# Designing a nanobody against CutA

The target is the divalent-cation tolerance protein CutA from a Euryarchaeota archaeon.

Target sequence: MGNILWLLKTTLPDSWREFEVTSFAQTLVESGAACVQHHKVSSTYKWEGQVQSDTEWSLQVKVSDSNKQSVISKIEEEHPYDVPQIVIHECDASADYSEWVNSQ

Starting nanobody, numbered sequentially along the chain: QVQLQESGGGLVQAGGSLRLSCAASGSDLIFKGMGWYRQAPGKLRELVAAIIGGSIETYADSVKGRFTISRDNAKNTVYLQMNSLKAEDTAVYYCNAEHMYVRIATHYWGQGTQVTVSS

The predicted pose of the binder on its target:
Amino acid sequence: MGNILWLLKTTLPDSWREFEVTSFAQTLVESGAACVQHHKVSSTYKWEGQVQSDTEWSLQVKVSDSNKQSVISKIEEEHPYDVPQIVIHECDASADYSEWVNSQ
Amino acid sequence: QVQLQESGGGLVQAGGSLRLSCAASGSDLIFKGMGWYRQAPGKLRELVAAIIGGSIETYADSVKGRFTISRDNAKNTVYLQMNSLKAEDTAVYYCNAEHMYVRIATHYWGQGTQVTVSS
């Protein structure tokens, strides 16, 4: 109800080719995601005491409240990392767009 | 110590089939990334096929439709079914296992198994 949808963010290794990223995205859509976008990002982080910077794929997932948990579970199942990034945002969105997301 | 043991290589005539196996031992880890690379004399090692996540498979263009990767998680073993073999498939085939915690990958390699395809 209302104009609410969920935005999930995850990443994939830059060693994956775009076709493989798209295959991963397809598994999320098949599990209930309405839309998955991806793009390359540069990431800076600390690992074992040292600041590192490298490239990865960033994925943005729009999903309904009812499908949210099944998509989160699919990310965990398919993800190559033991501890993947899964950042979850509750979002207001335009009325027609949120209605489309929630009908998927 | 993680150890990868390949088997199933050998001599086969063009058009024939071989099945490679690679068993991982020395760790309780179930590797999400496992696959096969190959190296022919005078050439760089190249990816042949891998499972690179839960179920996502990747194949080199030169082997699509002819090779199939699969695995048995209970045995921590990956298989490469190679059909319709060609002379250009002749190479040493290496098993690779990949473990990624948050972002950092550790790779483990087998010692290789020779595949020779004759006319």

All structures and binding effects described here are computed, not measured.

## The CDR loops and their footholds

Problem: How does G53I+M100I, spanning CDR2 and CDR3, compare with the starting design?

Solution: It underperforms badly in silico, so the start remains the incumbent. Binder Gly53 grazes target Glu78 and Pro80, while Met100 rests against target Pro13 and Tyr81. Branched isoleucine may fit poorly at either site, but the mutant has no reliable pose to inspect.

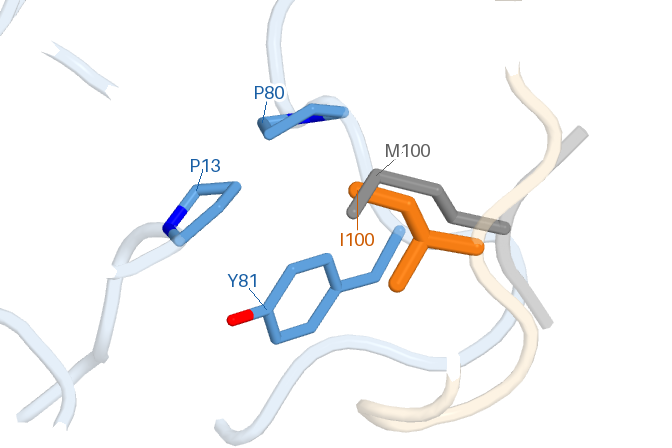
M100I, with the old side chain in gray, the new in orange, and target Pro13, Pro80 and Tyr81 in blue. Throughout, dashed lines are the polar contacts of just the one model drawn; the text counts only contacts that most of the models share.

Problem: What does K32Y+S55F do in CDR1 and CDR2?

Solution: It is predicted to be strongly deleterious, with no dependable docking. Binder Lys32 normally hydrogen-bonds to the backbone of target Glu76 and His79, and Ser55 to target Glu78. Bulky rings probably cannot reproduce these polar contacts.

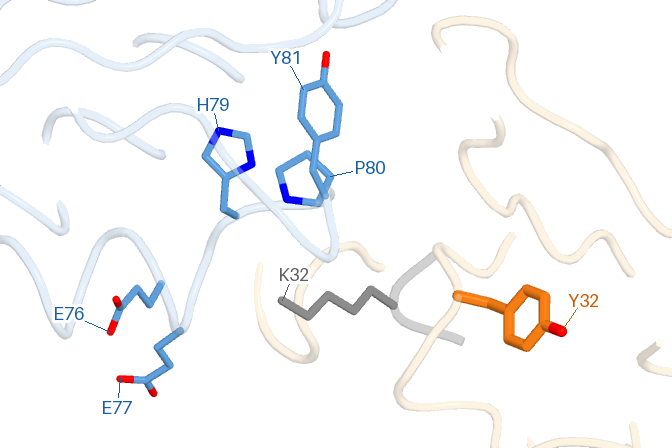
K32Y laid onto the incumbent's pose, near target Glu76, His79 and Pro80.

Problem: How does Y101R+R103L fare within CDR3?

Solution: The mutant underperforms in silico. Binder Arg101 gains a salt bridge to target Asp82 but loses backbone hydrogen bonds there and at target Val83. Binder Leu103 still touches target Tyr45 and Tyr81, yet forfeits salt bridges to target Asp54 and Glu56, a likely cost.

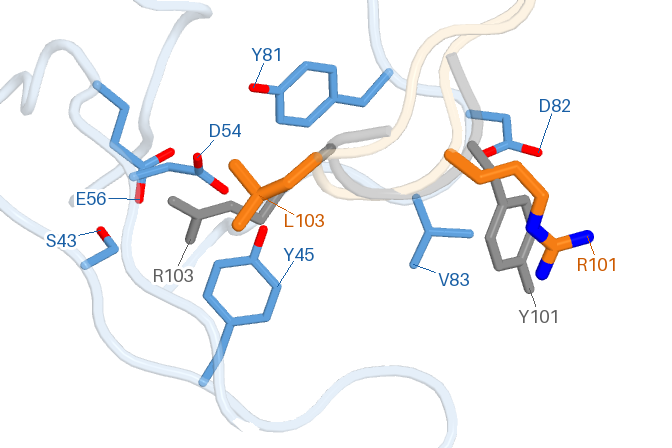
Y101R+R103L beside target Tyr45, Asp54, Glu56 and Asp82.

Problem: What follows from I52F+S55E in CDR2?

Solution: A strongly deleterious effect is predicted, and the pose becomes uncertain. Phenylalanine may crowd the spot where binder Ile52 meets target Trp16 and Glu20, while the new glutamate could repel target Glu78.

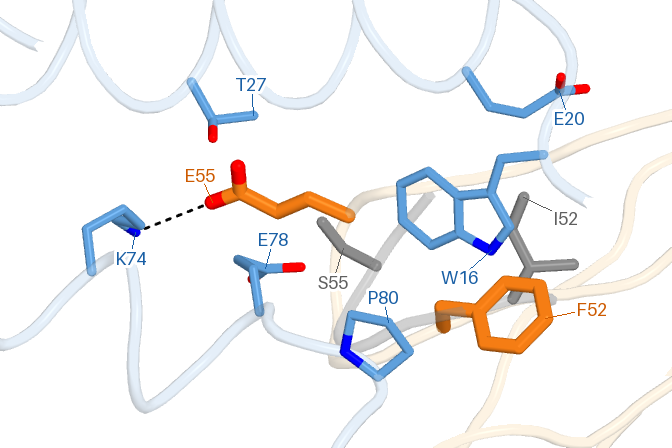
I52F+S55E near target Trp16, Glu20 and Glu78.

Problem: How does the charged pair G53D+Y101R perform?

Solution: It underperforms severely in silico and cannot be placed reliably. Aspartate would bring negative charge near target Glu78, and arginine replaces a ring lying against target Asp82 and Val83. Either change could contribute.

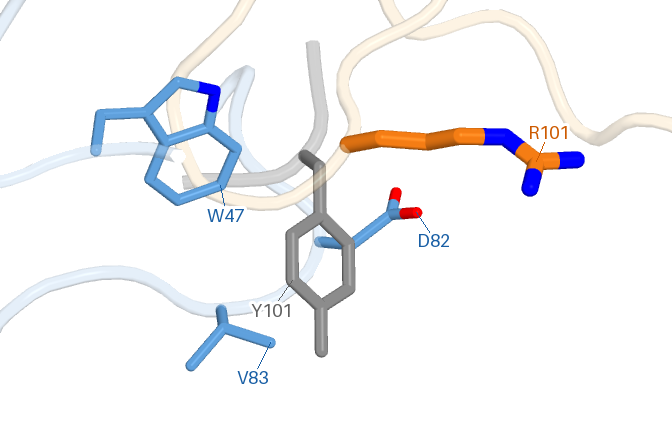
Y101R overlaid on the incumbent's pose, with target Trp47, Asp82 and Val83.

Problem: What about the adjacent CDR2 changes G54H+S55V?

Solution: They are predicted to be highly deleterious, leaving no convincing pose. Both original residues hydrogen-bond to target Glu78. Valine lacks serine's hydroxyl, and histidine may resist a backbone shape that glycine allows.

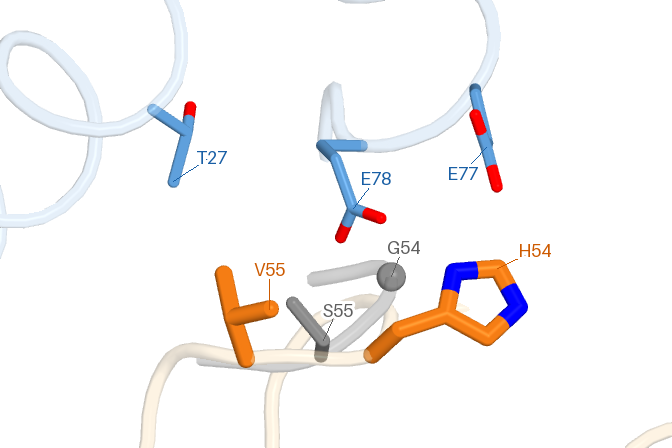
G54H+S55V beside target Thr27, Glu77 and Glu78.

Problem: How does I52R+S55D+Y101R+R103L compare?

Solution: This mutant greatly underperforms in silico, and its placement is unresolved. Plausible causes include setting an aspartate against target Glu78 and removing the arginine that pairs with target Asp54 and Glu56.

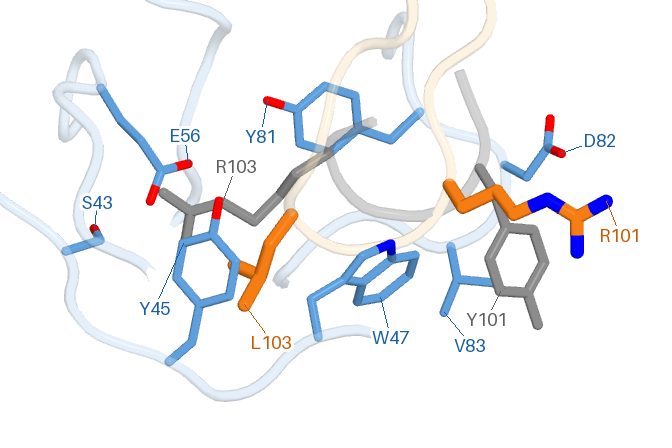
Y101R+R103L among target Tyr45, Trp47, Glu56 and Asp82.

## Around target Trp16 and Trp47

Problem: What does T58S+V102M do across CDR2 and CDR3?

Solution: It is predicted to be beneficial and becomes the incumbent. Binder Ser58 preserves the hydrogen bond to target Glu20, while the longer Met102 reaches target Val83 as well as Trp47. Binder Tyr59 and Asp61 also engage target Arg17. These gains may outweigh the loss of binder Tyr101's backbone hydrogen bonds.

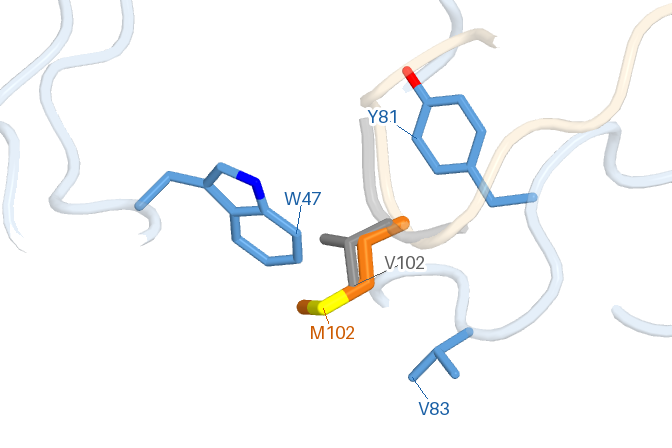
V102M with target Trp47, Tyr81 and Val83.

Problem: On that background, how does I52L+M100R fare?

Solution: It outperforms the incumbent in silico, and both changes carry forward. Binder Leu52 still meets target Trp16 and Glu20. Binder Arg100 retains contact with target Pro13 and Tyr81, though not Pro80, its long stem apparently standing in for methionine. The gain may be indirect: binder Tyr101 recovers its backbone bonds, and Ser58 hydrogen-bonds to target Arg17.

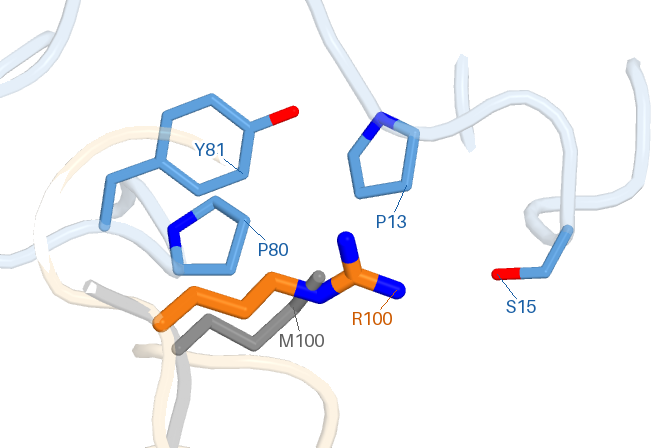
M100R near target Pro13, Ser15, Pro80 and Tyr81.

Problem: What is the effect of L52V+I104L?

Solution: The pair is predicted to be strongly deleterious. Binder Val52 keeps the same partners, Leu104 holds target Trp47 but loses target Tyr45, and binder Tyr101's backbone bonds disappear again. Shorter valine may fit less snugly, but the contacts do not fully explain so large a drop.

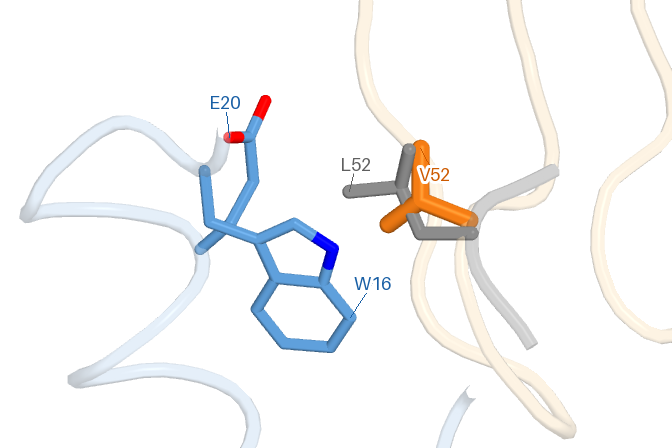
L52V against target Trp16 and Glu20.

Problem: How does Y59A+Y101W+M102V+R103N perform?

Solution: It underperforms by a wide margin in silico. Although binder Trp101 reaches target Trp47, binder Val102 no longer does, and Ala59 loses the backbone bond to target Arg17. The binder's neutral Asn103 cannot form salt bridges with target Asp54 and Glu56, which probably adds to the damage.

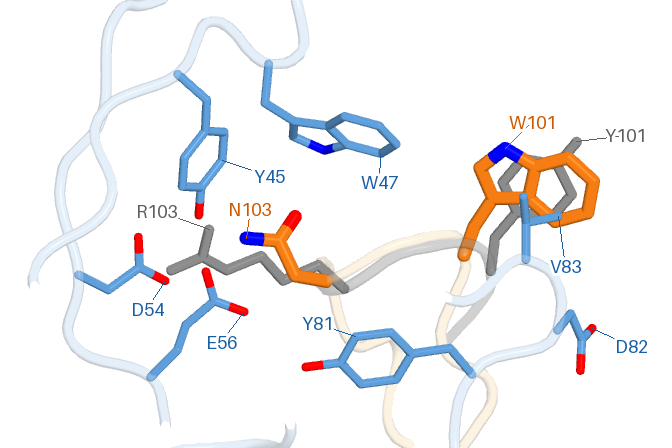
Y101W+R103N with target Trp47, Asp54, Glu56 and Asp82.

Problem: What results from I56V+E57I+Y101K+H107N?

Solution: The combination is predicted to be beneficial and replaces the incumbent. Binder Val56 keeps its contacts with target Trp16, Glu20, Ser23 and Phe24. Binder Lys101 gives up tyrosine's packing but retains backbone bonds to target Asp82 and Val83. Binder Ile57 only brushes target Glu20, and binder Asn107 makes no lasting contact. These contacts explain little, though removing an acid and adding a base may suit this acidic surface.

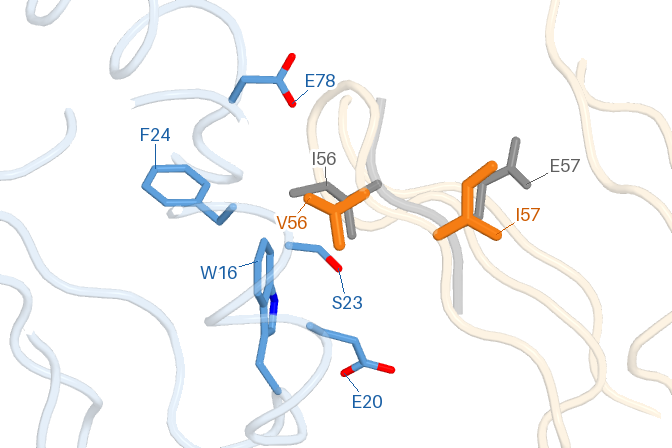
I56V+E57I beside target Trp16, Glu20, Ser23 and Phe24.

Problem: What happens when V56I+R100M restores two starting residues?

Solution: The mutant underperforms in silico. Both positions keep their partners, although binder Arg103 stops packing against target Glu56. Lost positive charge or extra bulk could be responsible; the contacts do not settle it.

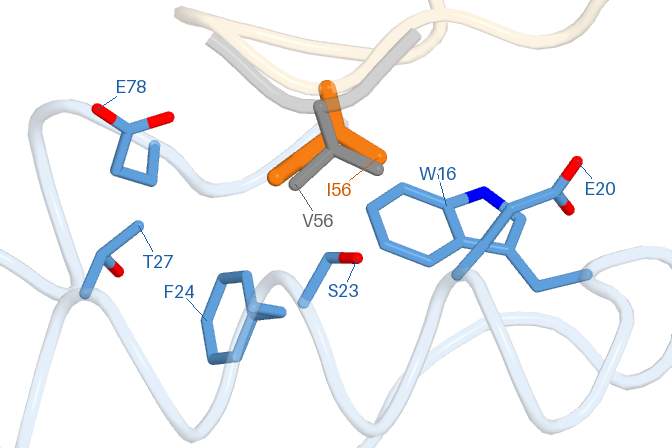
V56I near target Trp16, Glu20, Ser23 and Phe24.

## The target's acidic patches

Problem: How does K32Q+I104W fare in CDR1 and CDR3?

Solution: It is predicted to be deleterious. Binder Gln32 hydrogen-bonds to target Asp82 instead of the backbone of target Glu76 and His79, and binder Gly54 loses its bond to target Glu78. Binder Trp104 adds contact with target Gln52, apparently without compensating. Lysine may better suit the backbone carbonyls at this helix end.

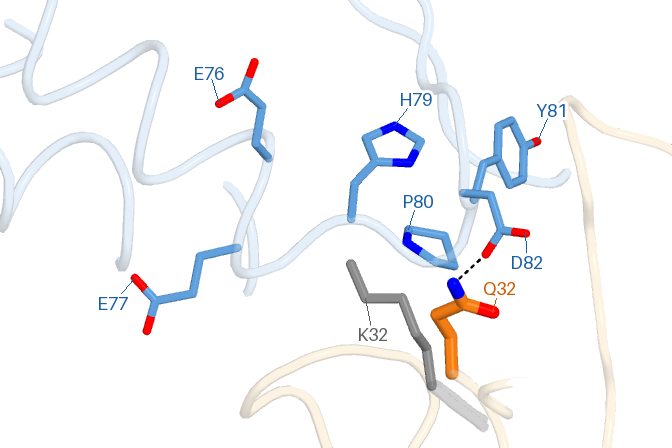
K32Q with target Glu76, His79, Pro80 and Asp82.

Problem: What does L52V+G53A+I57Y+R103G do?

Solution: In silico, it underperforms heavily. Binder Ala53 gains packing against target Trp16 and Pro80, but Val52 loses target Glu20, and binder Tyr57 only skims the surface. Glycine at binder position 103 removes both the salt bridges and most of the packing, probably a substantial cost.

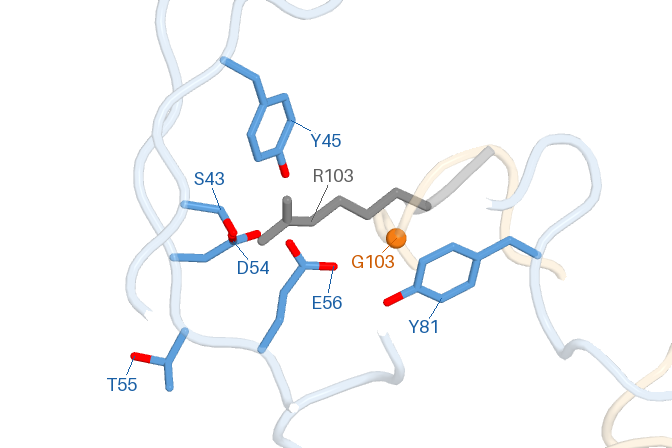
R103G beside target Tyr45, Asp54, Glu56 and Tyr81.

Problem: How does K32N+R100S compare with the incumbent?

Solution: The prediction is strongly deleterious. Binder Asn32, like glutamine, trades the helix-end bonds for one to target Asp82. Binder Ser100 keeps its backbone bond but no longer reaches target Pro13. Reduced length and positive charge may both matter.

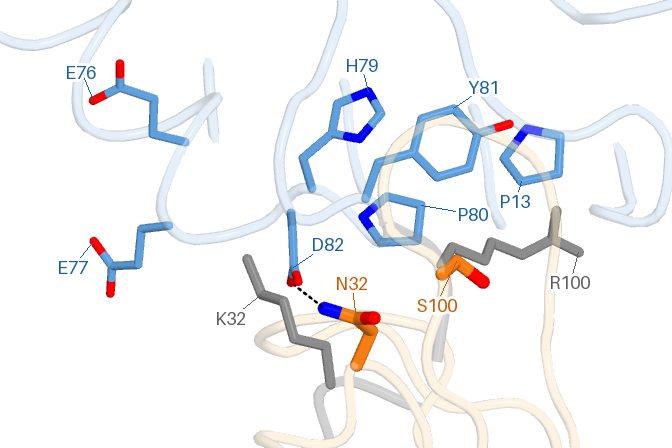
K32N+R100S near target Pro13, Glu76, His79 and Asp82.

Problem: What is the outcome of G54K+V56T+H99N+R103S?

Solution: It underperforms sharply in silico. Binder Lys54 gains a salt bridge to target Glu77 but loses the backbone bond to target Glu78. Binder Thr56 leaves target Ser23 and Phe24, and Asn99 scarcely reaches target Asp82. Binder Ser103 hydrogen-bonds to target Asp54, probably a poor substitute for arginine's salt bridges.

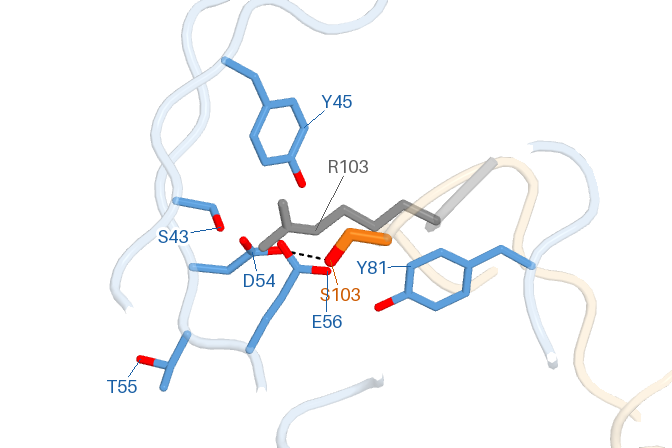
R103S among target Tyr45, Asp54, Glu56 and Tyr81.

## The whole interface

The best design carries I52L+I56V+E57I+T58S+M100R+Y101K+V102M+H107N. It far outperforms the start in silico, with a confidently predicted interface.

Final sequence: QVQLQESGGGLVQAGGSLRLSCAASGSDLIFKGMGWYRQAPGKLRELVAAILGGSVISYADSVKGRFTISRDNAKNTVYLQMNSLKAEDTAVYYCNAEHRKMRIATNYWGQGTQVTVSS

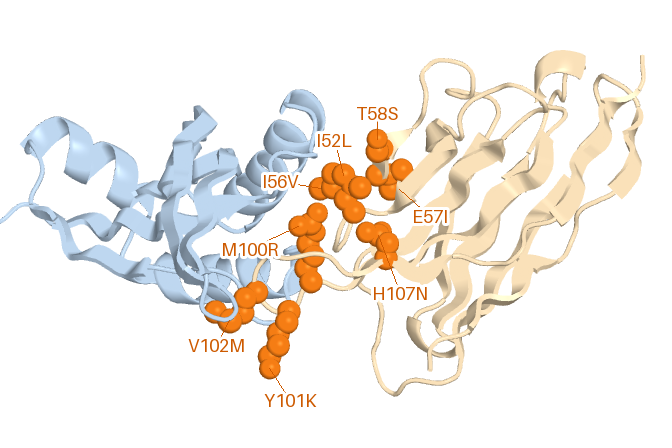
The final complex, with the target in pale blue, the binder in pale orange, and side chains that differ from the start as orange spheres.

Because every mutant combines changes, preferences at single positions are inferred. In CDR1, the predictions favor lysine at binder position 32, bonding to the backbone of target Glu76 and His79. In CDR2, they favor glycines at 53 and 54 and serine at 55 beside target Glu78. Leucine at 52 and valine at 56 supply aliphatic packing around target Trp16, while a hydroxyl at 58 bonds to target Arg17 and Glu20.

In CDR3, the favored binder offers His99 to target Asp82 and has long, basic residues at 100 and 101, whose backbones pair with target Asp82 and Val83. Its hydrophobic Met102 and Ile104 cover target Trp47, and its Arg103 lies against target Tyr45 and Tyr81 while pairing with target Asp54 and Glu56.

The predictions argue against replacing binder Lys32 or Arg103, shortening position 52 to valine, or placing bulky or acidic side chains at positions 53 to 55.